# Mutating a nanobody against the bacillithiol system protein YtxJ

The target is the bacillithiol system protein YtxJ from an unclassified member of the Bacteroidota, or possibly one domain of it. The site combines a largely helical surface with a neighbouring loop, and the binder is a 126-residue nanobody.

Target sequence: MKWIEINNTRELEQFLANADKTQPLIIFKHSTRCSVSRMSKQLFEGEWKNDKEVYLINVVENRETSNSVASKFGIQHESPQILVIKNGRCIYDASHSMIDANTVSGYM

Starting nanobody: QVQLQESGGGLVQAGGSLRLSCAASGNVSSIAVMGWYRQAPGKERELVASILNPRNIDYADSVKGRFTISRDNAKNTVYLQMNSLKPEDTAVYYCAALSRRGLRYSGSPKVGPQYWGQGTQVTVSS

Predicted starting complex, target first:
């Protein structure tokens, strides 16, 4: 599986603007200081059976970018959290133990 | 429904080595990630190492290059080989396991590792 880091709000907007509207854009919010988030990301990596890249926001280092996602899509910030964006809308989100790679794959 | 039992802790001189083991029993097919946490007196419990499979391993920065986690799926056992031990490694070490997503909890459960061992003391003397 391939992670693409979103390191600032400019990159977030560029990825969203360039996204193929027929395909979902998937964002994983990750806290490198939180053991729950570290194990959740590890489990997601192991169960992701797609070639599709998943975008990664390090919420410790990029808090402004993480907050921008929450405000832009109207989804309360959590970490770990996964969001599925399609046609400029968040069509699915999950956090903590609800994060499941097979469920996310179903939106593709 | 999963029990975790640690062993291998003890007292060791600085620079020495220990190997911790954690055997899982019960509904072990539900387990996806296994790992080790530690807690020193007056500190919060911290992740030391976690393993999904040999190609997907996570280490705390403080132990990289000194500790090695491994897993024997036939024995449902995870190991932590601790080399070049320092007094700062003194802590109670806990085995932990994270279940597969297919064992969903209703609602929005706050879940770190679902299963924990009782802990094993590691003391590194100078």

Residues are numbered sequentially along each chain, without an antibody numbering scheme. The nanobody initially covers the target's helical residues from S35 to G46 and reaches S97 and M98 in the loop. Each round mutates the best design so far, called the reference, and is compared with it. All structures and outcomes are computed, and none has been tested by experiment.

## 1. S50Q, P109R and Q114F

With S50Q in CDR2 and P109R and Q114F in CDR3, computed binding goes up sharply, and this variant becomes the reference. The longer Q50 keeps serine's hydrogen bonds to the target's Q42 and its contact with M39, while also lying against R38 and Q42 and hydrogen bonding to the R38 backbone. Q114 had no steady partner, whereas F114 rests on the target's S35, V36 and M39, a plausible gain in nonpolar burial. R109 loses the backbone hydrogen bond that P109 made to the target's S97.

The pose also shifts: the binder's A32 and L52 meet the target's L43 and W116 meets S35, while the binder's D58 gives up its salt bridge to R38. This round cannot apportion credit among the mutations.

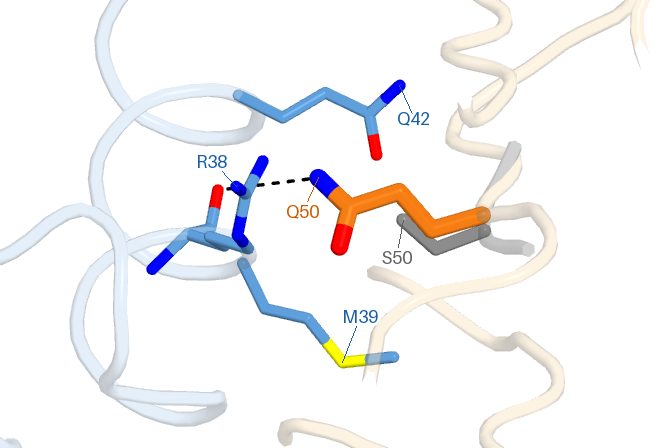
S50Q beside the target's R38, M39 and Q42, with the old side chain in gray, the new one in orange and target residues in blue. The close-ups each come from a single predicted structure, whose polar contacts are dashed; the text counts only contacts that most of the models share.

## 2. V33I and N56R

The predicted effect of V33I in CDR1 with N56R in CDR2 is strongly negative. In the reference, V33 touches the target's M39 and L43, and N56 hydrogen bonds to Q42. The variant has no reliable pose, so its contacts are unknown. Isoleucine may crowd a close fit, or arginine may be too long to reproduce the asparagine's bonds.

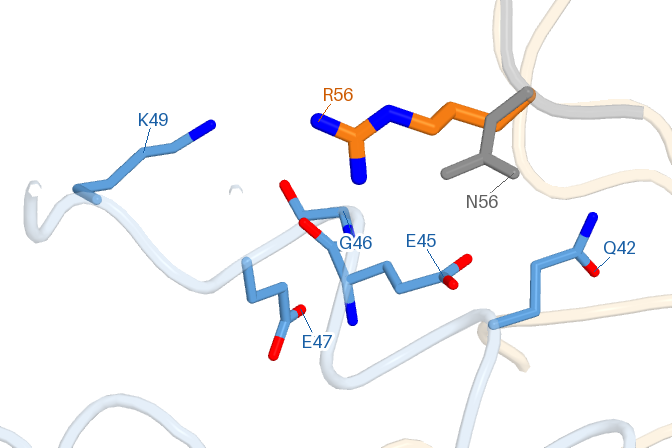
N56R, overlaid on the reference pose, near the target's Q42, E45, G46, E47 and K49.

## 3. F114Q

Reverting F114 to glutamine sends computed binding steeply down and leaves no dependable pose. This isolates one mutation from round 1 and shows that the reference relies on it. A flexible, polar amide is probably a poor substitute for an aromatic ring against the target's S35, V36 and M39.

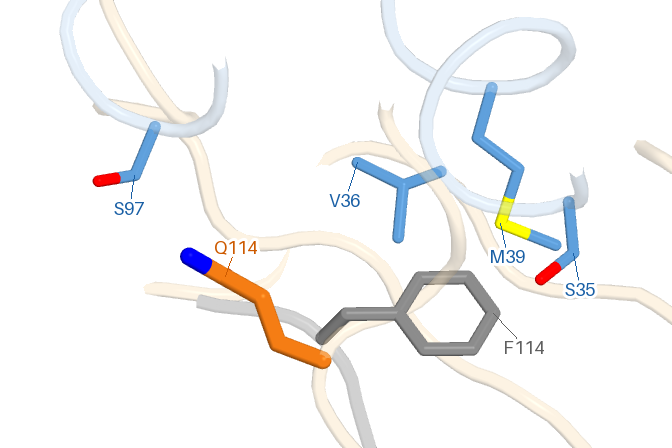
F114Q, placed on the reference pose, with the target's S35, V36, M39 and S97.

## 4. Q50Y and I57R

Q50Y and I57R, both in CDR2, have a large negative predicted effect, and the binder cannot be placed with confidence. Q50 fits among the target's R38, M39 and Q42, where a rigid tyrosine may be unable to match its hydrogen bonds. I57 only grazes Q42, but arginine there could still disturb CDR2 or be repelled by the target's R38.

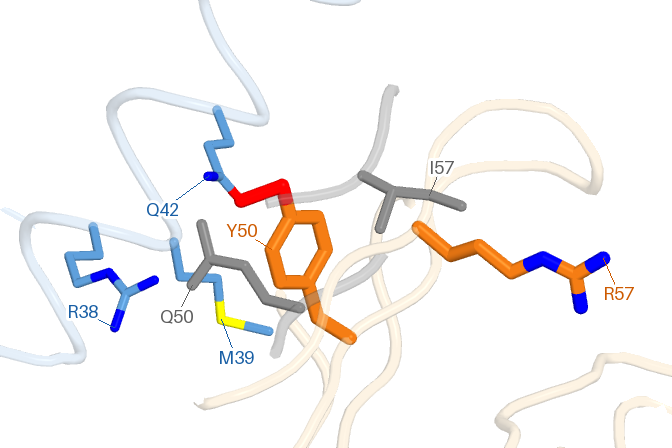
Q50Y and I57R with the target's R38, M39 and Q42.

## 5. G35P

Computed binding falls a long way with G35P, at the end of CDR1, and no credible pose remains. The binder's G35 makes only glancing contact with the target's M39. Proline adds bulk and removes a backbone hydrogen bond donor, so it could obstruct the methionine or distort the nanobody.

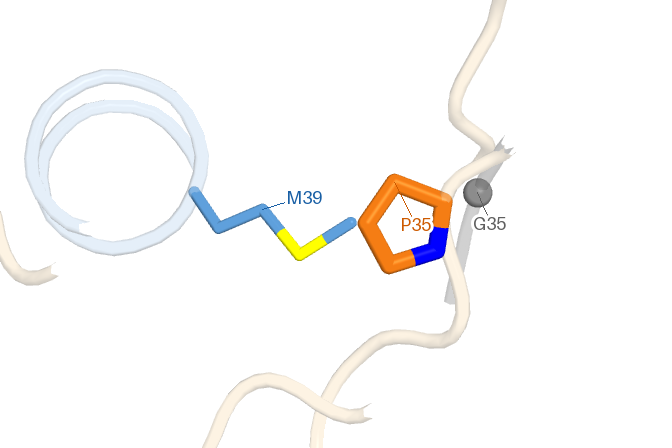
G35P, superimposed on the reference pose, next to the target's M39.

## 6. G35D and D58N

Pairing G35D with D58N in CDR2 is also strongly negative in the prediction, with no settled pose. Aspartate at binder position 35 would put a charge near the target's nonpolar M39. D58 only brushes the target's Q42 in this reference, which makes it the less obvious cause, although the two mutations are not separated.

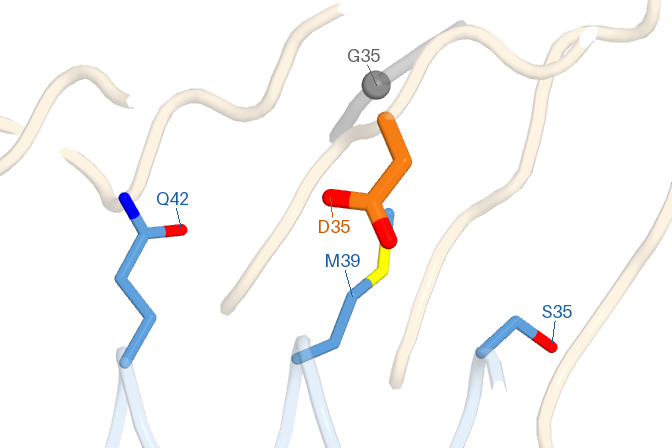
G35D on the reference pose, with the target's S35, M39 and Q42.

## 7. N56K, D58G and G102S

When N56K and D58G in CDR2 join G102S in CDR3, computed binding drops heavily and the pose becomes uncertain. Of the original residues, only N56 engages the target closely, through Q42; D58 is marginal and G102 has no lasting contact. Losing the short amide is a possible cause, as in round 2, but removing or adding a glycine could also reshape either loop.

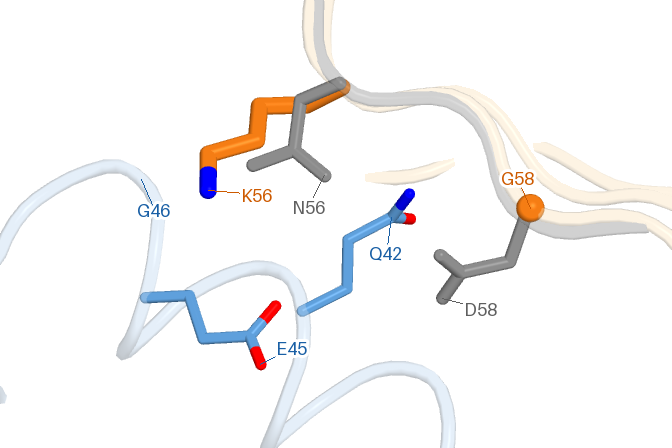
N56K and D58G, laid over the reference pose, near the target's Q42, E45 and G46.

## 8. G35L

G35L has a strongly negative predicted effect and yields no trustworthy pose. Leucine should be a chemically suitable neighbour for the target's M39, so the loss suggests a lack of space where the glycine sits.

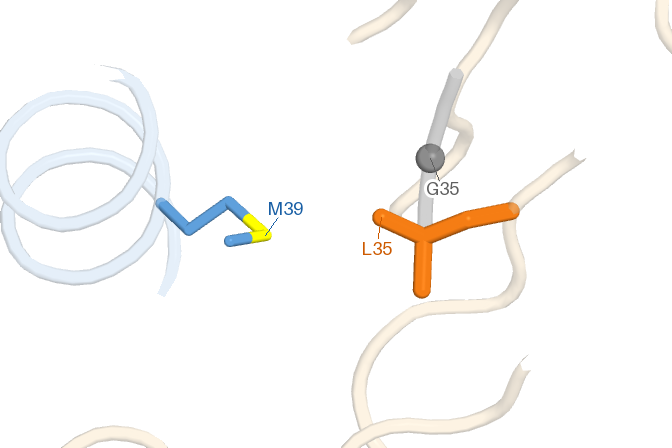
G35L beside the target's M39.

## 9. A32W

With A32W in CDR1, computed binding goes far down. The alanine's methyl group lies against the target's L43, and no convincing pose emerges with tryptophan in its place. The large indole probably cannot fit so close to the helix.

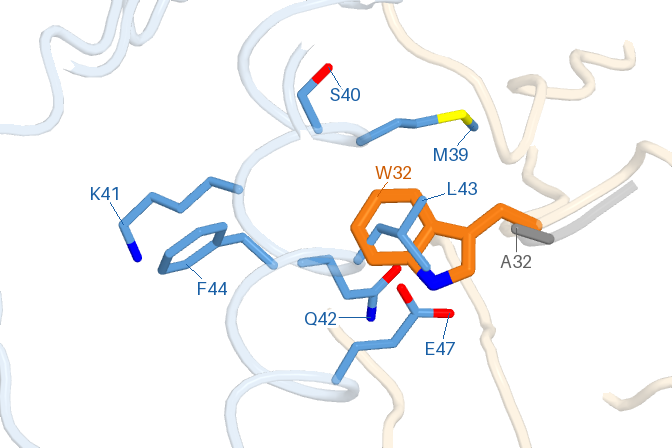
A32W, overlaid on the reference pose, with the target's M39 to F44 and E47.

## 10. F114E

The predicted effect of F114E is large and negative, again without a reliable pose. Glutamate removes the ring from the target's S35, V36 and M39 and offers a charge to a largely nonpolar patch. Since neutral glutamine also fares badly, loss of the hydrophobic ring is the simplest shared explanation.

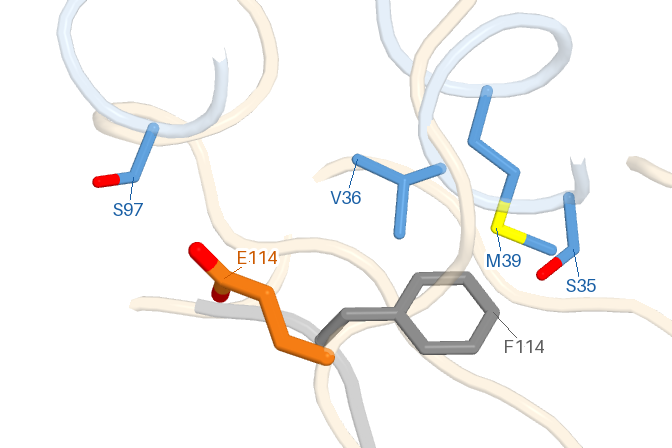
F114E, set on the reference pose, with the target's S35, V36, M39 and S97.

## 11. G35R

G35R lowers computed binding greatly and leaves the binder's placement unresolved. Proline, leucine, arginine and aspartate (the last alongside D58N) all fare badly here despite their different chemistry. The likely inference is that glycine leaves room, either for the target's M39 or for the binder's own surrounding side chains.

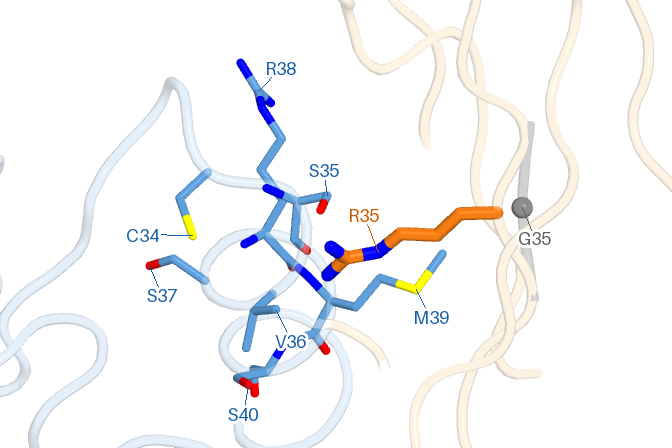
G35R, superimposed on the reference pose, with the target's C34 to S40.

## 12. L98N

For L98N in CDR3, the predicted effect is heavily negative, and no pose is well supported. The binder's L98 lies against the target's M39 and S40 in the reference. A polar asparagine would probably cover the methionine less well and be more costly to bury.

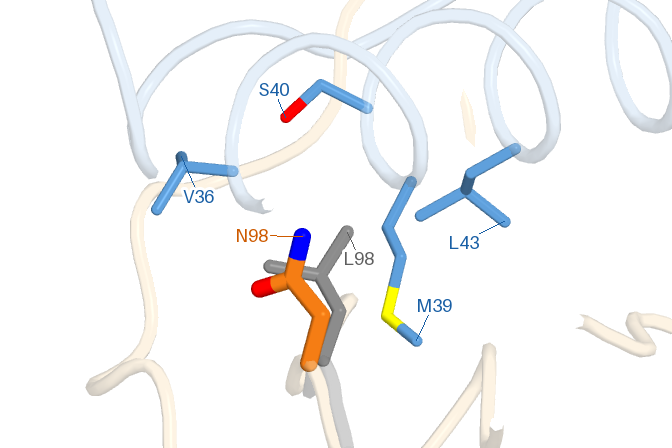
L98N on the reference pose, near the target's V36, M39, S40 and L43.

## 13. P113Y

Computed binding goes up with P113Y in CDR3, and the mutation is carried forward. P113 touched the target's S97, yet Y113 has no steady target contact, so the benefit appears indirect. Elsewhere the binder's D58 regains its salt bridge to R38, A96 meets the target's M39 and V111 meets M98, while the binder's L52, N56 and F114 lose some packing. Removing proline may let CDR3 settle differently, although the contacts do not establish this.

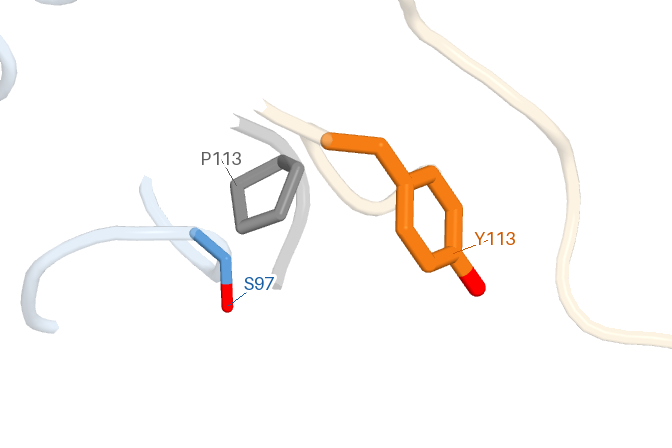
P113Y beside the target's S97.

## 14. Q50D and G112Y

Q50D with G112Y in CDR3 takes computed binding far below the new reference, with no dependable pose. Aspartate might seem suited to the target's R38, but it is shorter than glutamine and lacks the side-chain donor needed to bond to the R38 backbone. G112 pairs backbone to backbone with the target's S97, an arrangement that a bulky tyrosine could disrupt. Either mutation could be responsible.

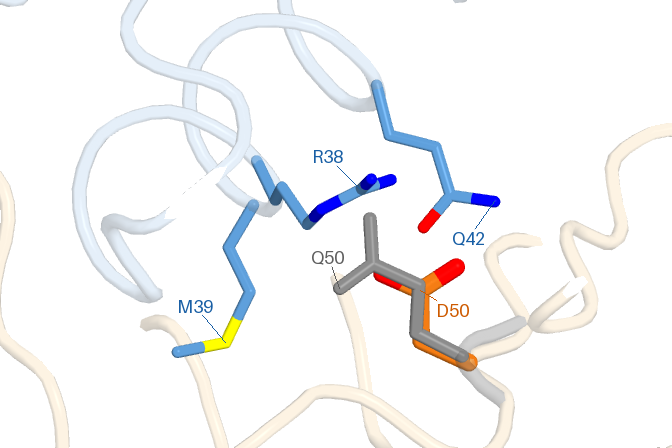
Q50D, overlaid on the reference pose, with the target's R38, M39 and Q42.

## 15. G112T and Y113E

The predicted effect of G112T with Y113E is positive, and this variant becomes the reference. T112 preserves the backbone hydrogen bond to the target's S97, so glycine is not required there. E113, like the tyrosine, has no steady partner. The binder's N56 recovers its packing against Q42 and F114 its contact with the target's S35, while the D58 salt bridge and the binder's A96 contact with M39 disappear. Threonine may steady an extended backbone, but the contacts do not clearly explain the gain.

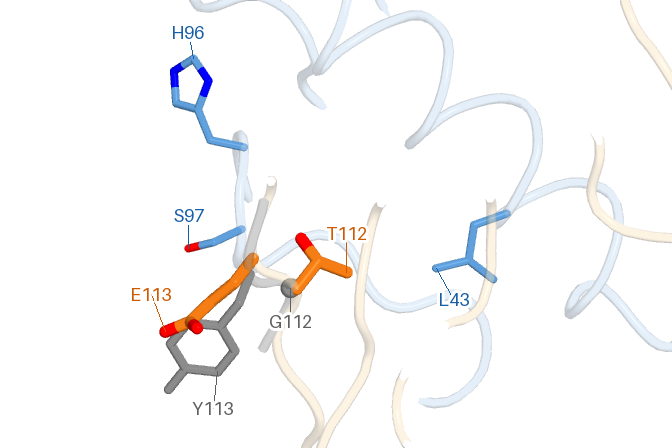
G112T and Y113E near the target's L43, H96 and S97.

## 16. L98Y and V111T

L98Y and V111T, both in CDR3, leave computed binding essentially unchanged, and the reference is retained. Y98 keeps the leucine's contacts, now with the target's M39 and L43, and adds S40, suggesting that a large hydrophobic group serves here. T111 trades valine's contact with the target's M98 for hydrogen bonds to the S97 backbone, and T112 gains one there too. However, the binder's R100 loses packing against the target's L43 and D100, so gains and losses may cancel.

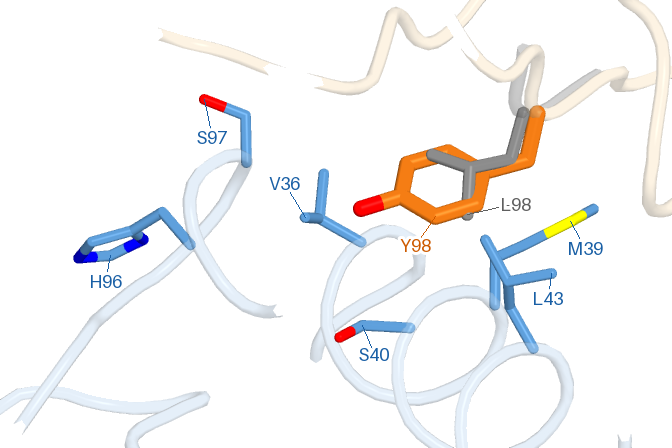
L98Y with the target's V36, M39, S40, L43, H96 and S97.

## What the target favors

The best design is that of round 15, which carries S50Q, P109R, G112T, P113E and Q114F relative to the start. Its computed binding is far higher than the starting nanobody's, and its interface is predicted with confidence.

Final nanobody: QVQLQESGGGLVQAGGSLRLSCAASGNVSSIAVMGWYRQAPGKERELVAQILNPRNIDYADSVKGRFTISRDNAKNTVYLQMNSLKPEDTAVYYCAALSRRGLRYSGSRKVTEFYWGQGTQVTVSS

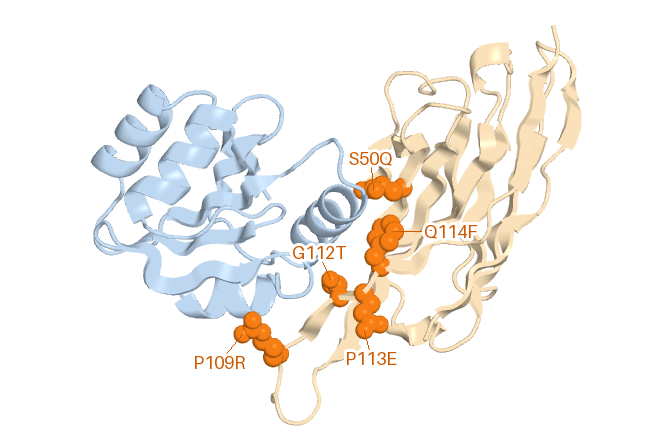
The final complex, with the target in pale blue, the binder in pale orange and side chains that differ from the start as orange spheres.

The predictions favor nonpolar cover for the target's V36, M39 and L43. The clearest support is for phenylalanine at binder position 114 and a sizeable hydrophobic residue at 98, where leucine serves and tyrosine is tolerated alongside V111T. Close to this surface they favor small binder residues: glycine at 35, alanine at 32 and, less certainly, valine at 33.

Around the target's R38 and Q42, the favored designs use the amides of Q50 and N56, although replacements for these were only tried with other mutations. At the target's loop, the binder's T112 pairs with the S97 backbone and V111 touches M98, while position 113 does better without proline. The binder's R100 forms salt bridges with the target's E47 and D100 but is never mutated, and the D58 salt bridge appears dispensable.

The changes to avoid, according to the predictions, are any of the tested side chains at binder position 35, great bulk at 32, an amide at 98, and an amide or acid at 114.